Client: The target is the FAD assembly factor SdhE from Parvibaculaceae: MSTKETIETRKRRIAWRAAHRGMKEMDLLLGGFVRERIGDMDAAALDELEALVALPDGTLYNWIAGREAVPAEYDTPLLAALMAVRYRPGDYARRQG
The starting nanobody is: QVQLQESGGGLVQAGGSLRLSCAASGSIYSADVMGWYRQAPGKQRELVAVISTINTRYADSVKGRFTISRDNAKNTVYLQMDSLRPEDTAVYYCNAVFLPRGFRTYWGQGTQVTVSS
Where do they meet?

Consultant: On a largely helical face of the target. Numbering each chain sequentially, the binder's CDR3 lies against target R37, D40, M41, A45, L78 and A81, its CDR2 meets D75, M83 and A84, and its framework rests on D75 and P77. All structures and binding effects here are inferred by computation, not observed.

Client: What does F103Y, in CDR3, do?

Consultant: It ranks better and becomes the baseline. The ring still packs against target M41, A45 and L78, and now reaches R37. Y103 also hydrogen-bonds to the target's L78 backbone and, through its own backbone, to D40. The added hydroxyl probably anchors the ring without sacrificing hydrophobic contact.

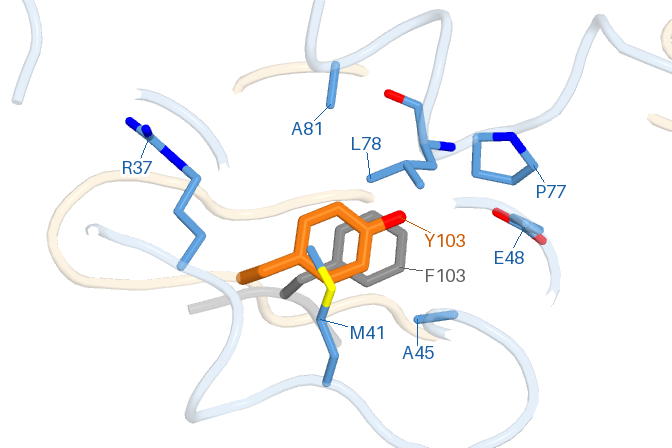
F103Y, with the old side chain gray, the new one orange, and target residues including R37, M41, A45 and L78 blue. The close-ups each come from a single predicted structure, whose polar contacts are dashed; the text follows the consensus of the predictions, so the two can differ.

Client: And L99W/G102A, in the same loop?

Consultant: That pair ranks far worse. W99 adds target R37 to leucine's contact with A81. However, A102 rests against target D40 and lacks glycine's backbone hydrogen bond to R37, while binder Y103 loses its bond to D40. Either larger side chain could be distorting the loop.

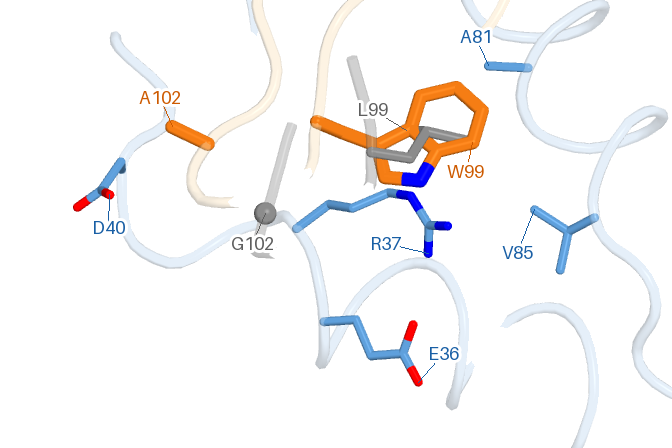
L99W/G102A near target R37, D40 and A81.

Client: What about V50I/R57K in CDR2?

Consultant: It comes out behind in the prediction. I50 touches target A80, as valine does. K57 keeps the salt bridge to target D75 but drops arginine's packing on M83, a plausible cause, though this step cannot separate the substitutions.

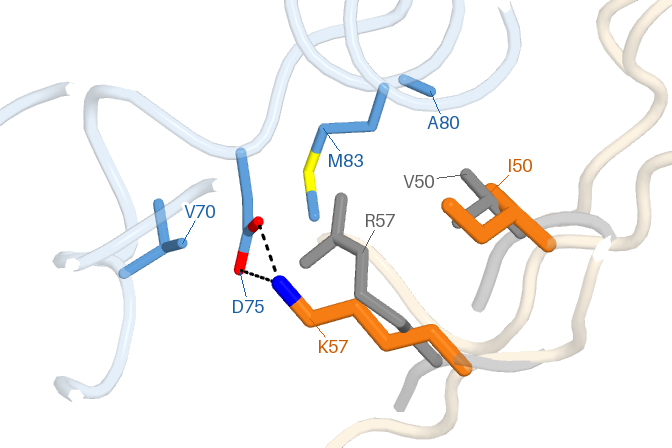
V50I/R57K beside target D75, A80 and M83.

Client: And R57F alone?

Consultant: It is predicted to bind more weakly. Phenylalanine keeps the target M83 contact but has no charge to pair with D75. Binder Y103 also loses touch with target R37.

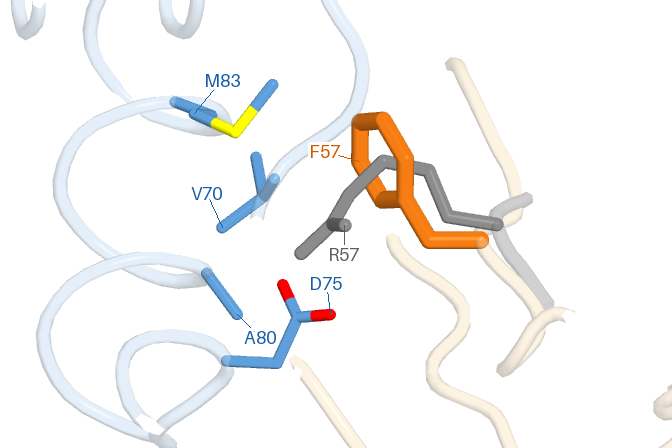
R57F beside target D75 and M83.

Client: How does R101K/Y103S fare in CDR3?

Consultant: It ranks far worse, with no reliable placement on the target. Binder R101 only grazes target D40, whereas Y103 makes extensive contact, so the missing ring is the likelier cause.

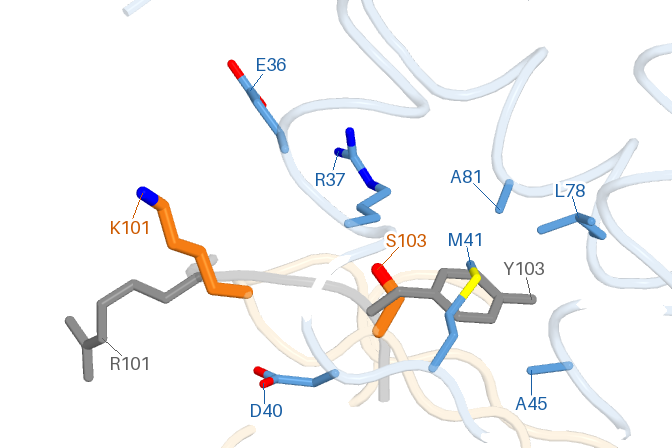
R101K/Y103S near target R37, D40, M41 and L78.

Client: What about Y103N?

Consultant: It falls far behind in the prediction, and how it would sit is uncertain. Asparagine can form hydrogen bonds, but is presumably too short and polar to replace a ring against target M41, A45 and L78.

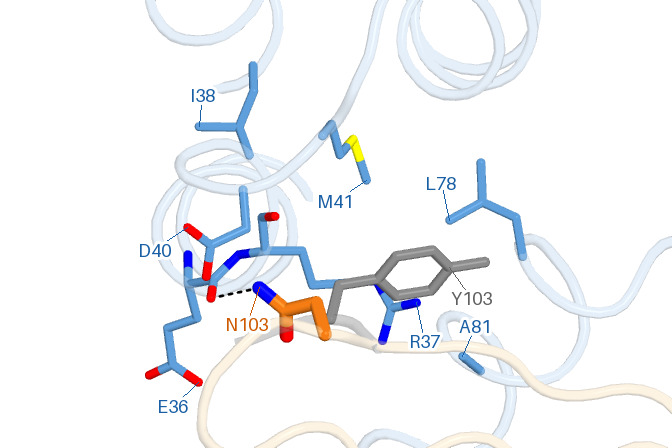
Y103N near target R37, M41 and L78.

Client: And Y103R/R104S?

Consultant: Predicted binding is much weaker, again without a trustworthy arrangement. Binder R104 hardly reaches target D40 in the baseline. Arginine at 103 is long enough, but would bring positive charge into a greasy patch beside target R37, which may be the greater problem.

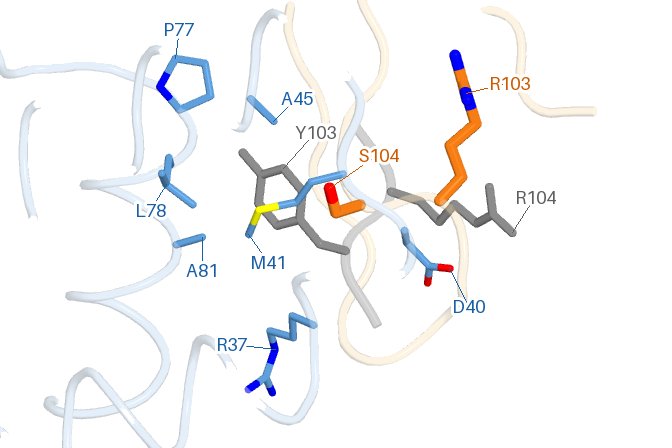
Y103R/R104S overlaid on the baseline's pose, near target R37, D40, M41 and L78.

Client: What happens with V97Y/L99F, also in CDR3?

Consultant: It ranks worse. Y97 hydrogen-bonds to target R37 and packs on A81, which valine only brushes, while F99 shifts from A81 to R37, A84 and V85. Binder G102 trades its bond to target R37 for one to the E36 backbone, and binder V50 leaves target A80. The rings seem to gain contacts by displacing useful ones.

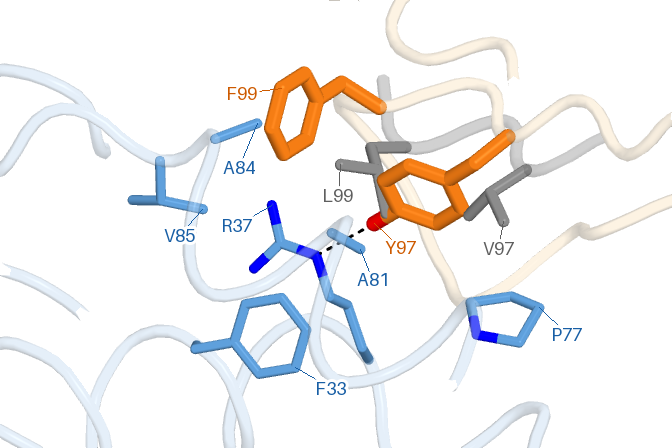
V97Y/L99F among target R37, A81, A84 and V85.

Client: And I54V/F98Y, spanning CDR2 and CDR3?

Consultant: It ranks about level, so the baseline stands. V54 packs on target Y87 and R88, where isoleucine only skims Y87, but binder V50 loses target A80. Neither ring at 98 engages the target consistently.

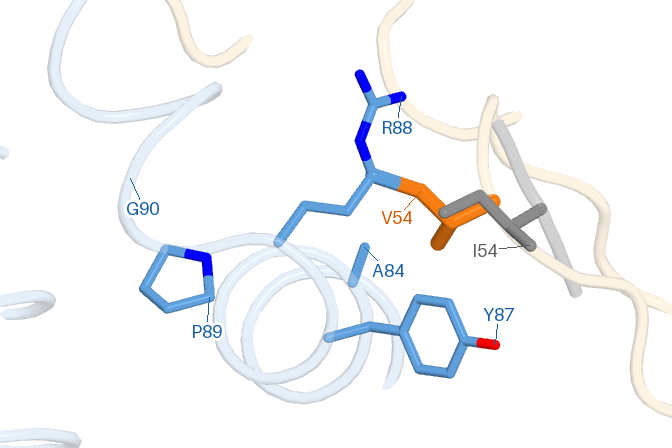
I54V beside target Y87 and R88.

Client: What does Y103S do by itself?

Consultant: It ranks far worse and cannot be placed with confidence. Losing the tyrosine is therefore enough, without R101K. A hydroxyl on so short a side chain presumably cannot replace the ring's packing against target M41, A45 and L78.

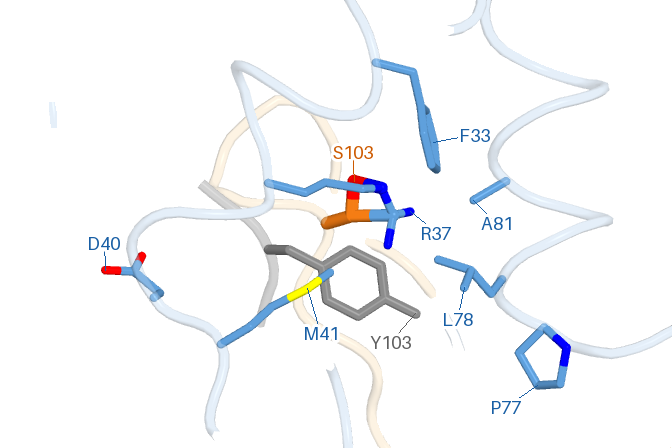
Y103S near target R37, M41 and L78.

Client: And F98Y/R104K?

Consultant: Predicted binding is essentially unchanged, and neither is kept. Position 98 still has no lasting contact, and lysine grazes target D40 just as arginine does. Binder V50 slips off target A80 at no evident cost.

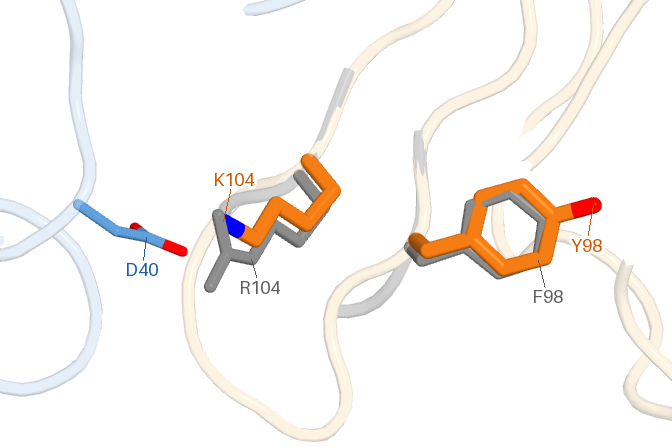
F98Y/R104K, with target D40.

Client: How about R57Y?

Consultant: It comes out behind in the prediction. Tyrosine only brushes target D75, giving up both the salt bridge and the M83 packing. Arginine may suit this spot because it supplies a charged tip and a long stem together.

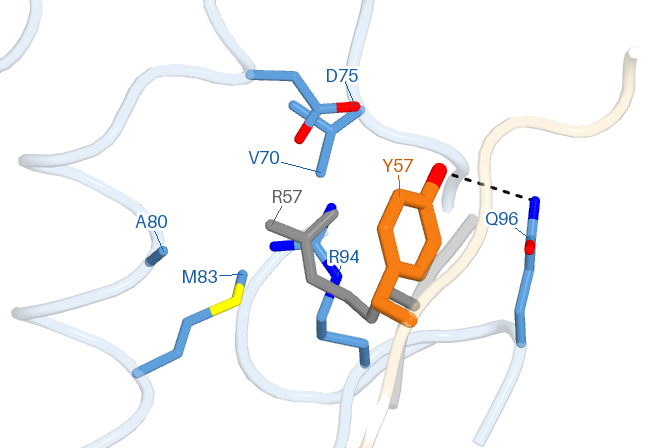
R57Y beside target D75 and M83.

Client: What about I54L/N55F in CDR2?

Consultant: It is predicted to bind more tightly, and both substitutions join Y103 in the baseline. The old residues scarcely reach target Y87. Now L54 packs against Y87 and R88, F55 covers M83, A84 and Y87, and binder Y103 gains target F33. Burying this hydrophobic patch probably helps, though neither substitution can take sole credit.

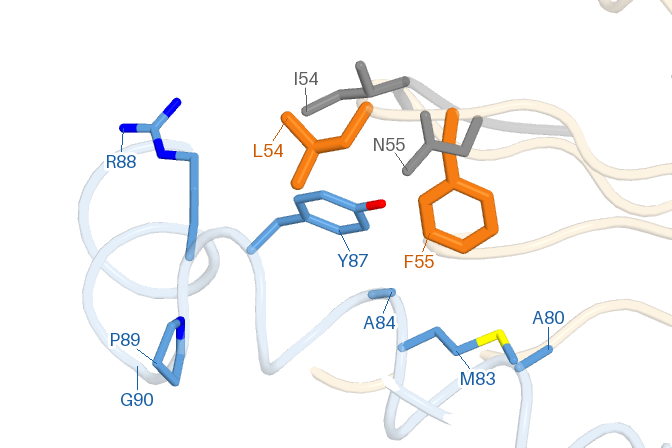
I54L/N55F against target M83, A84, Y87 and R88.

Client: And D32R/Y103R, in CDR1 and CDR3?

Consultant: It ranks far worse, with no dependable binding geometry. Binder D32 has no stable target contact to lose, so suspicion falls on replacing the tyrosine that spans target F33, R37, M41, A45 and L78.

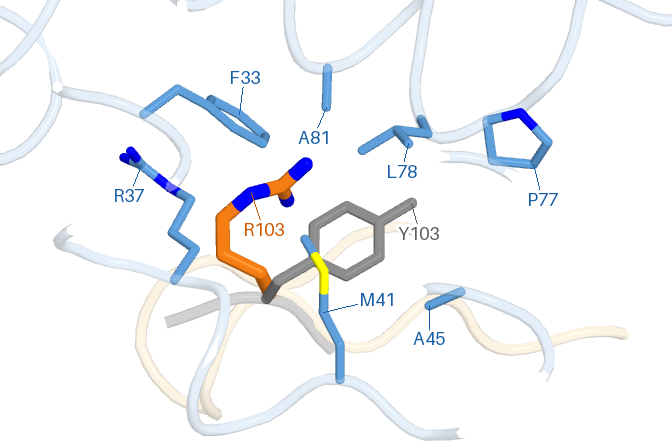
Y103R overlaid on the baseline's pose, among target F33, R37, M41 and L78.

Client: What does D32L/F55D do?

Consultant: It is predicted to bind more weakly. L32 gains target A81, A84 and V85, but D55 abandons M83, A84 and Y87, a surface that offers a carboxylate little. Binder L99 also moves from target A81 to R37, and Y103 loses its bond to target D40. The new packing apparently cannot cover these losses.

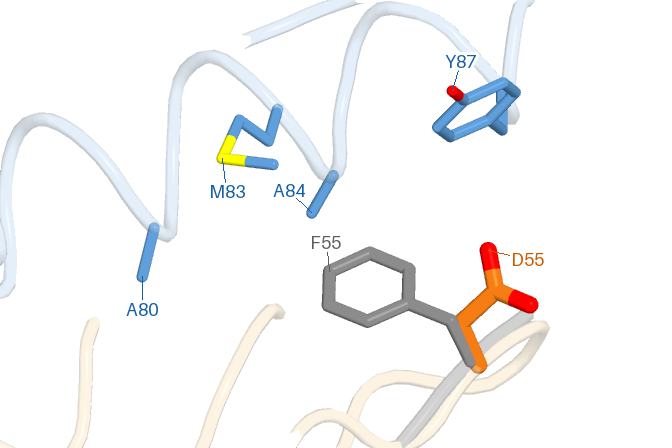
F55D near target M83, A84 and Y87.

Client: And V50I/P100R, in CDR2 and CDR3?

Consultant: It comes out ahead in the prediction, and both enter the baseline. I50 packs on target A80, which valine now only skims. Binder R57 gains target Y92 and L99 gains R37, although Y103 loses its bond to D40. Neither proline nor arginine at 100 holds a target contact, so any effect there may come through loop shape. The earlier V50I/R57K result might then reflect the lysine.

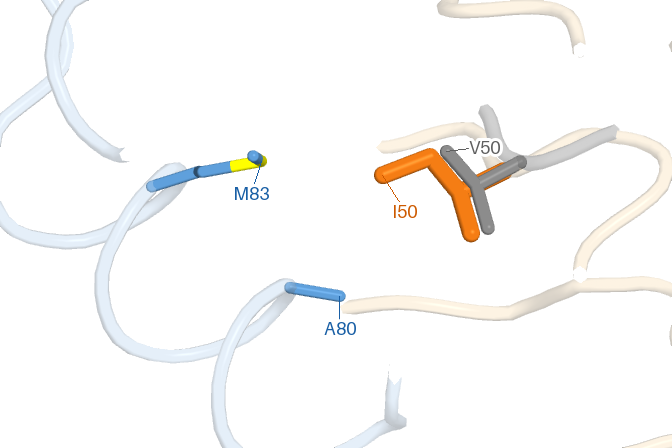
V50I beside target A80 and M83.

Client: What about L54K with the framework substitution N95D?

Consultant: L54K/N95D ranks far worse. K54 only grazes target A84 and Y87, where leucine packs on Y87, and D95 keeps asparagine's contact with target P77. Binder F55 and R57 lose target Y92, and binder Q44 loses E73. Either new charge may be costly against nonpolar surface.

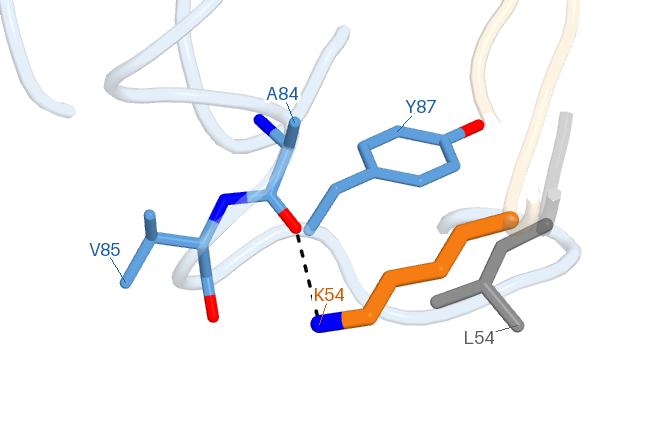
L54K near target A84 and Y87.

Client: And Y58G/Y103V, in CDR2 and CDR3?

Consultant: It lands far behind in the prediction. V103 retains target F33, R37, M41 and L78, but misses A45 and the hydrogen bond to L78. Binder F55 and R57 lose target Y92, and L99 loses F33. Valine probably underfills the site. Position 58 has no regular target contact either way, but glycine could loosen CDR2.

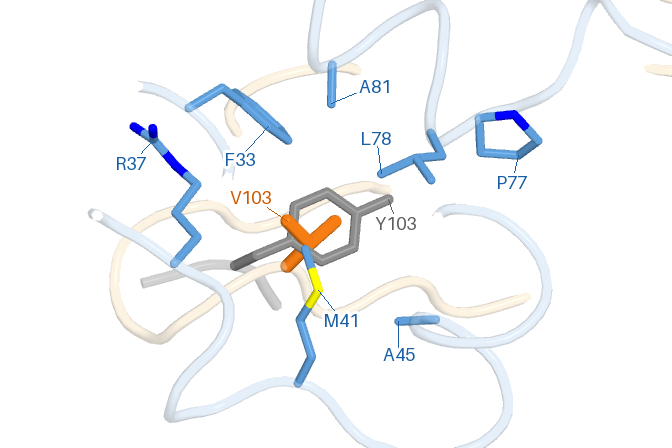
Y103V among target F33, R37, M41, A45 and L78.

Client: How does G102T/Y103F fare?

Consultant: It ranks worse. T102 keeps the backbone bond to target R37 and adds a hydrogen bond to D40. F103 trades target A45 for P77 and A81 and cannot bond to the L78 backbone. Binder F55 and R57 lose target Y92, and L99 loses R37. The missing hydroxyl fits the first step, though threonine may contribute.

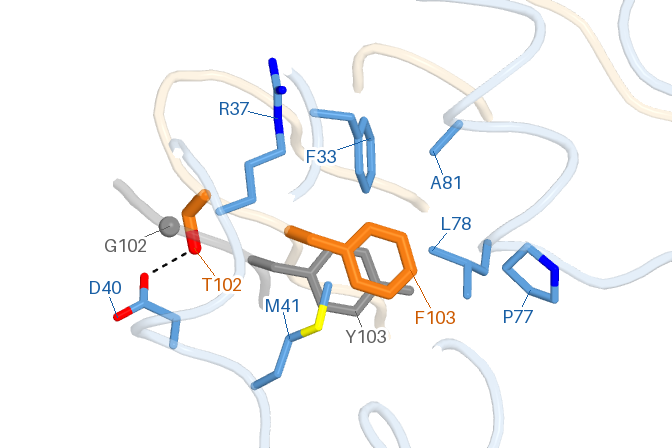
G102T/Y103F near target R37, D40, M41 and L78.

Client: Which design is best overall?

Consultant: The one carrying V50I/I54L/N55F/P100R/F103Y, which ranks far better than the start and has a confidently predicted interface: QVQLQESGGGLVQAGGSLRLSCAASGSIYSADVMGWYRQAPGKQRELVAIISTLFTRYADSVKGRFTISRDNAKNTVYLQMDSLRPEDTAVYYCNAVFLRRGYRTYWGQGTQVTVSS

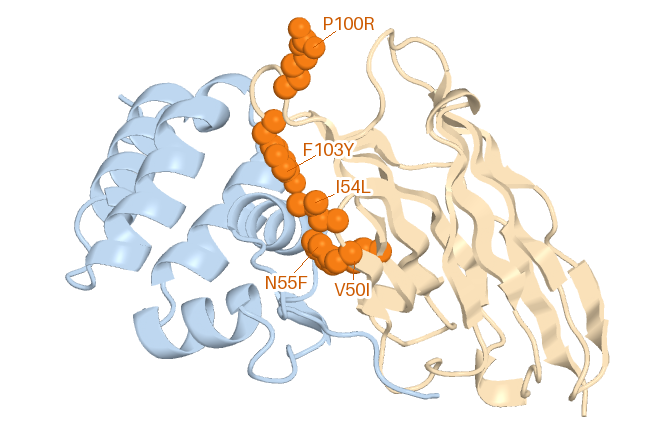
The final complex, with the target pale blue, the binder pale orange and side chains that differ from the start as orange spheres.

Client: So what does this target want from a binder?

Consultant: The predictions favor tyrosine at binder 103 above all, its ring against target F33, R37, M41, A45 and L78, with a hydrogen bond to the L78 backbone. Phenylalanine comes second, and every design with a small or charged residue there ranks far worse. At binder 57 they favor arginine, which pairs with target D75 while packing on M83 and Y92.

They also favor hydrophobic cover from binder L54 and F55 over target M83, A84, Y87 and Y92, and from I50 on A80. The evidence there comes from paired substitutions, as it does for R100 and for keeping L99 and G102 beside target R37. Binder Y37, N95 and W107 support the interface around target P77, while conservative changes at binder 98 and 104 matter little.

The things to avoid appear to be new charges at binder 54, 55 or 95 and extra bulk at 97, 99 or 102, where added contacts come with the loss of existing ones.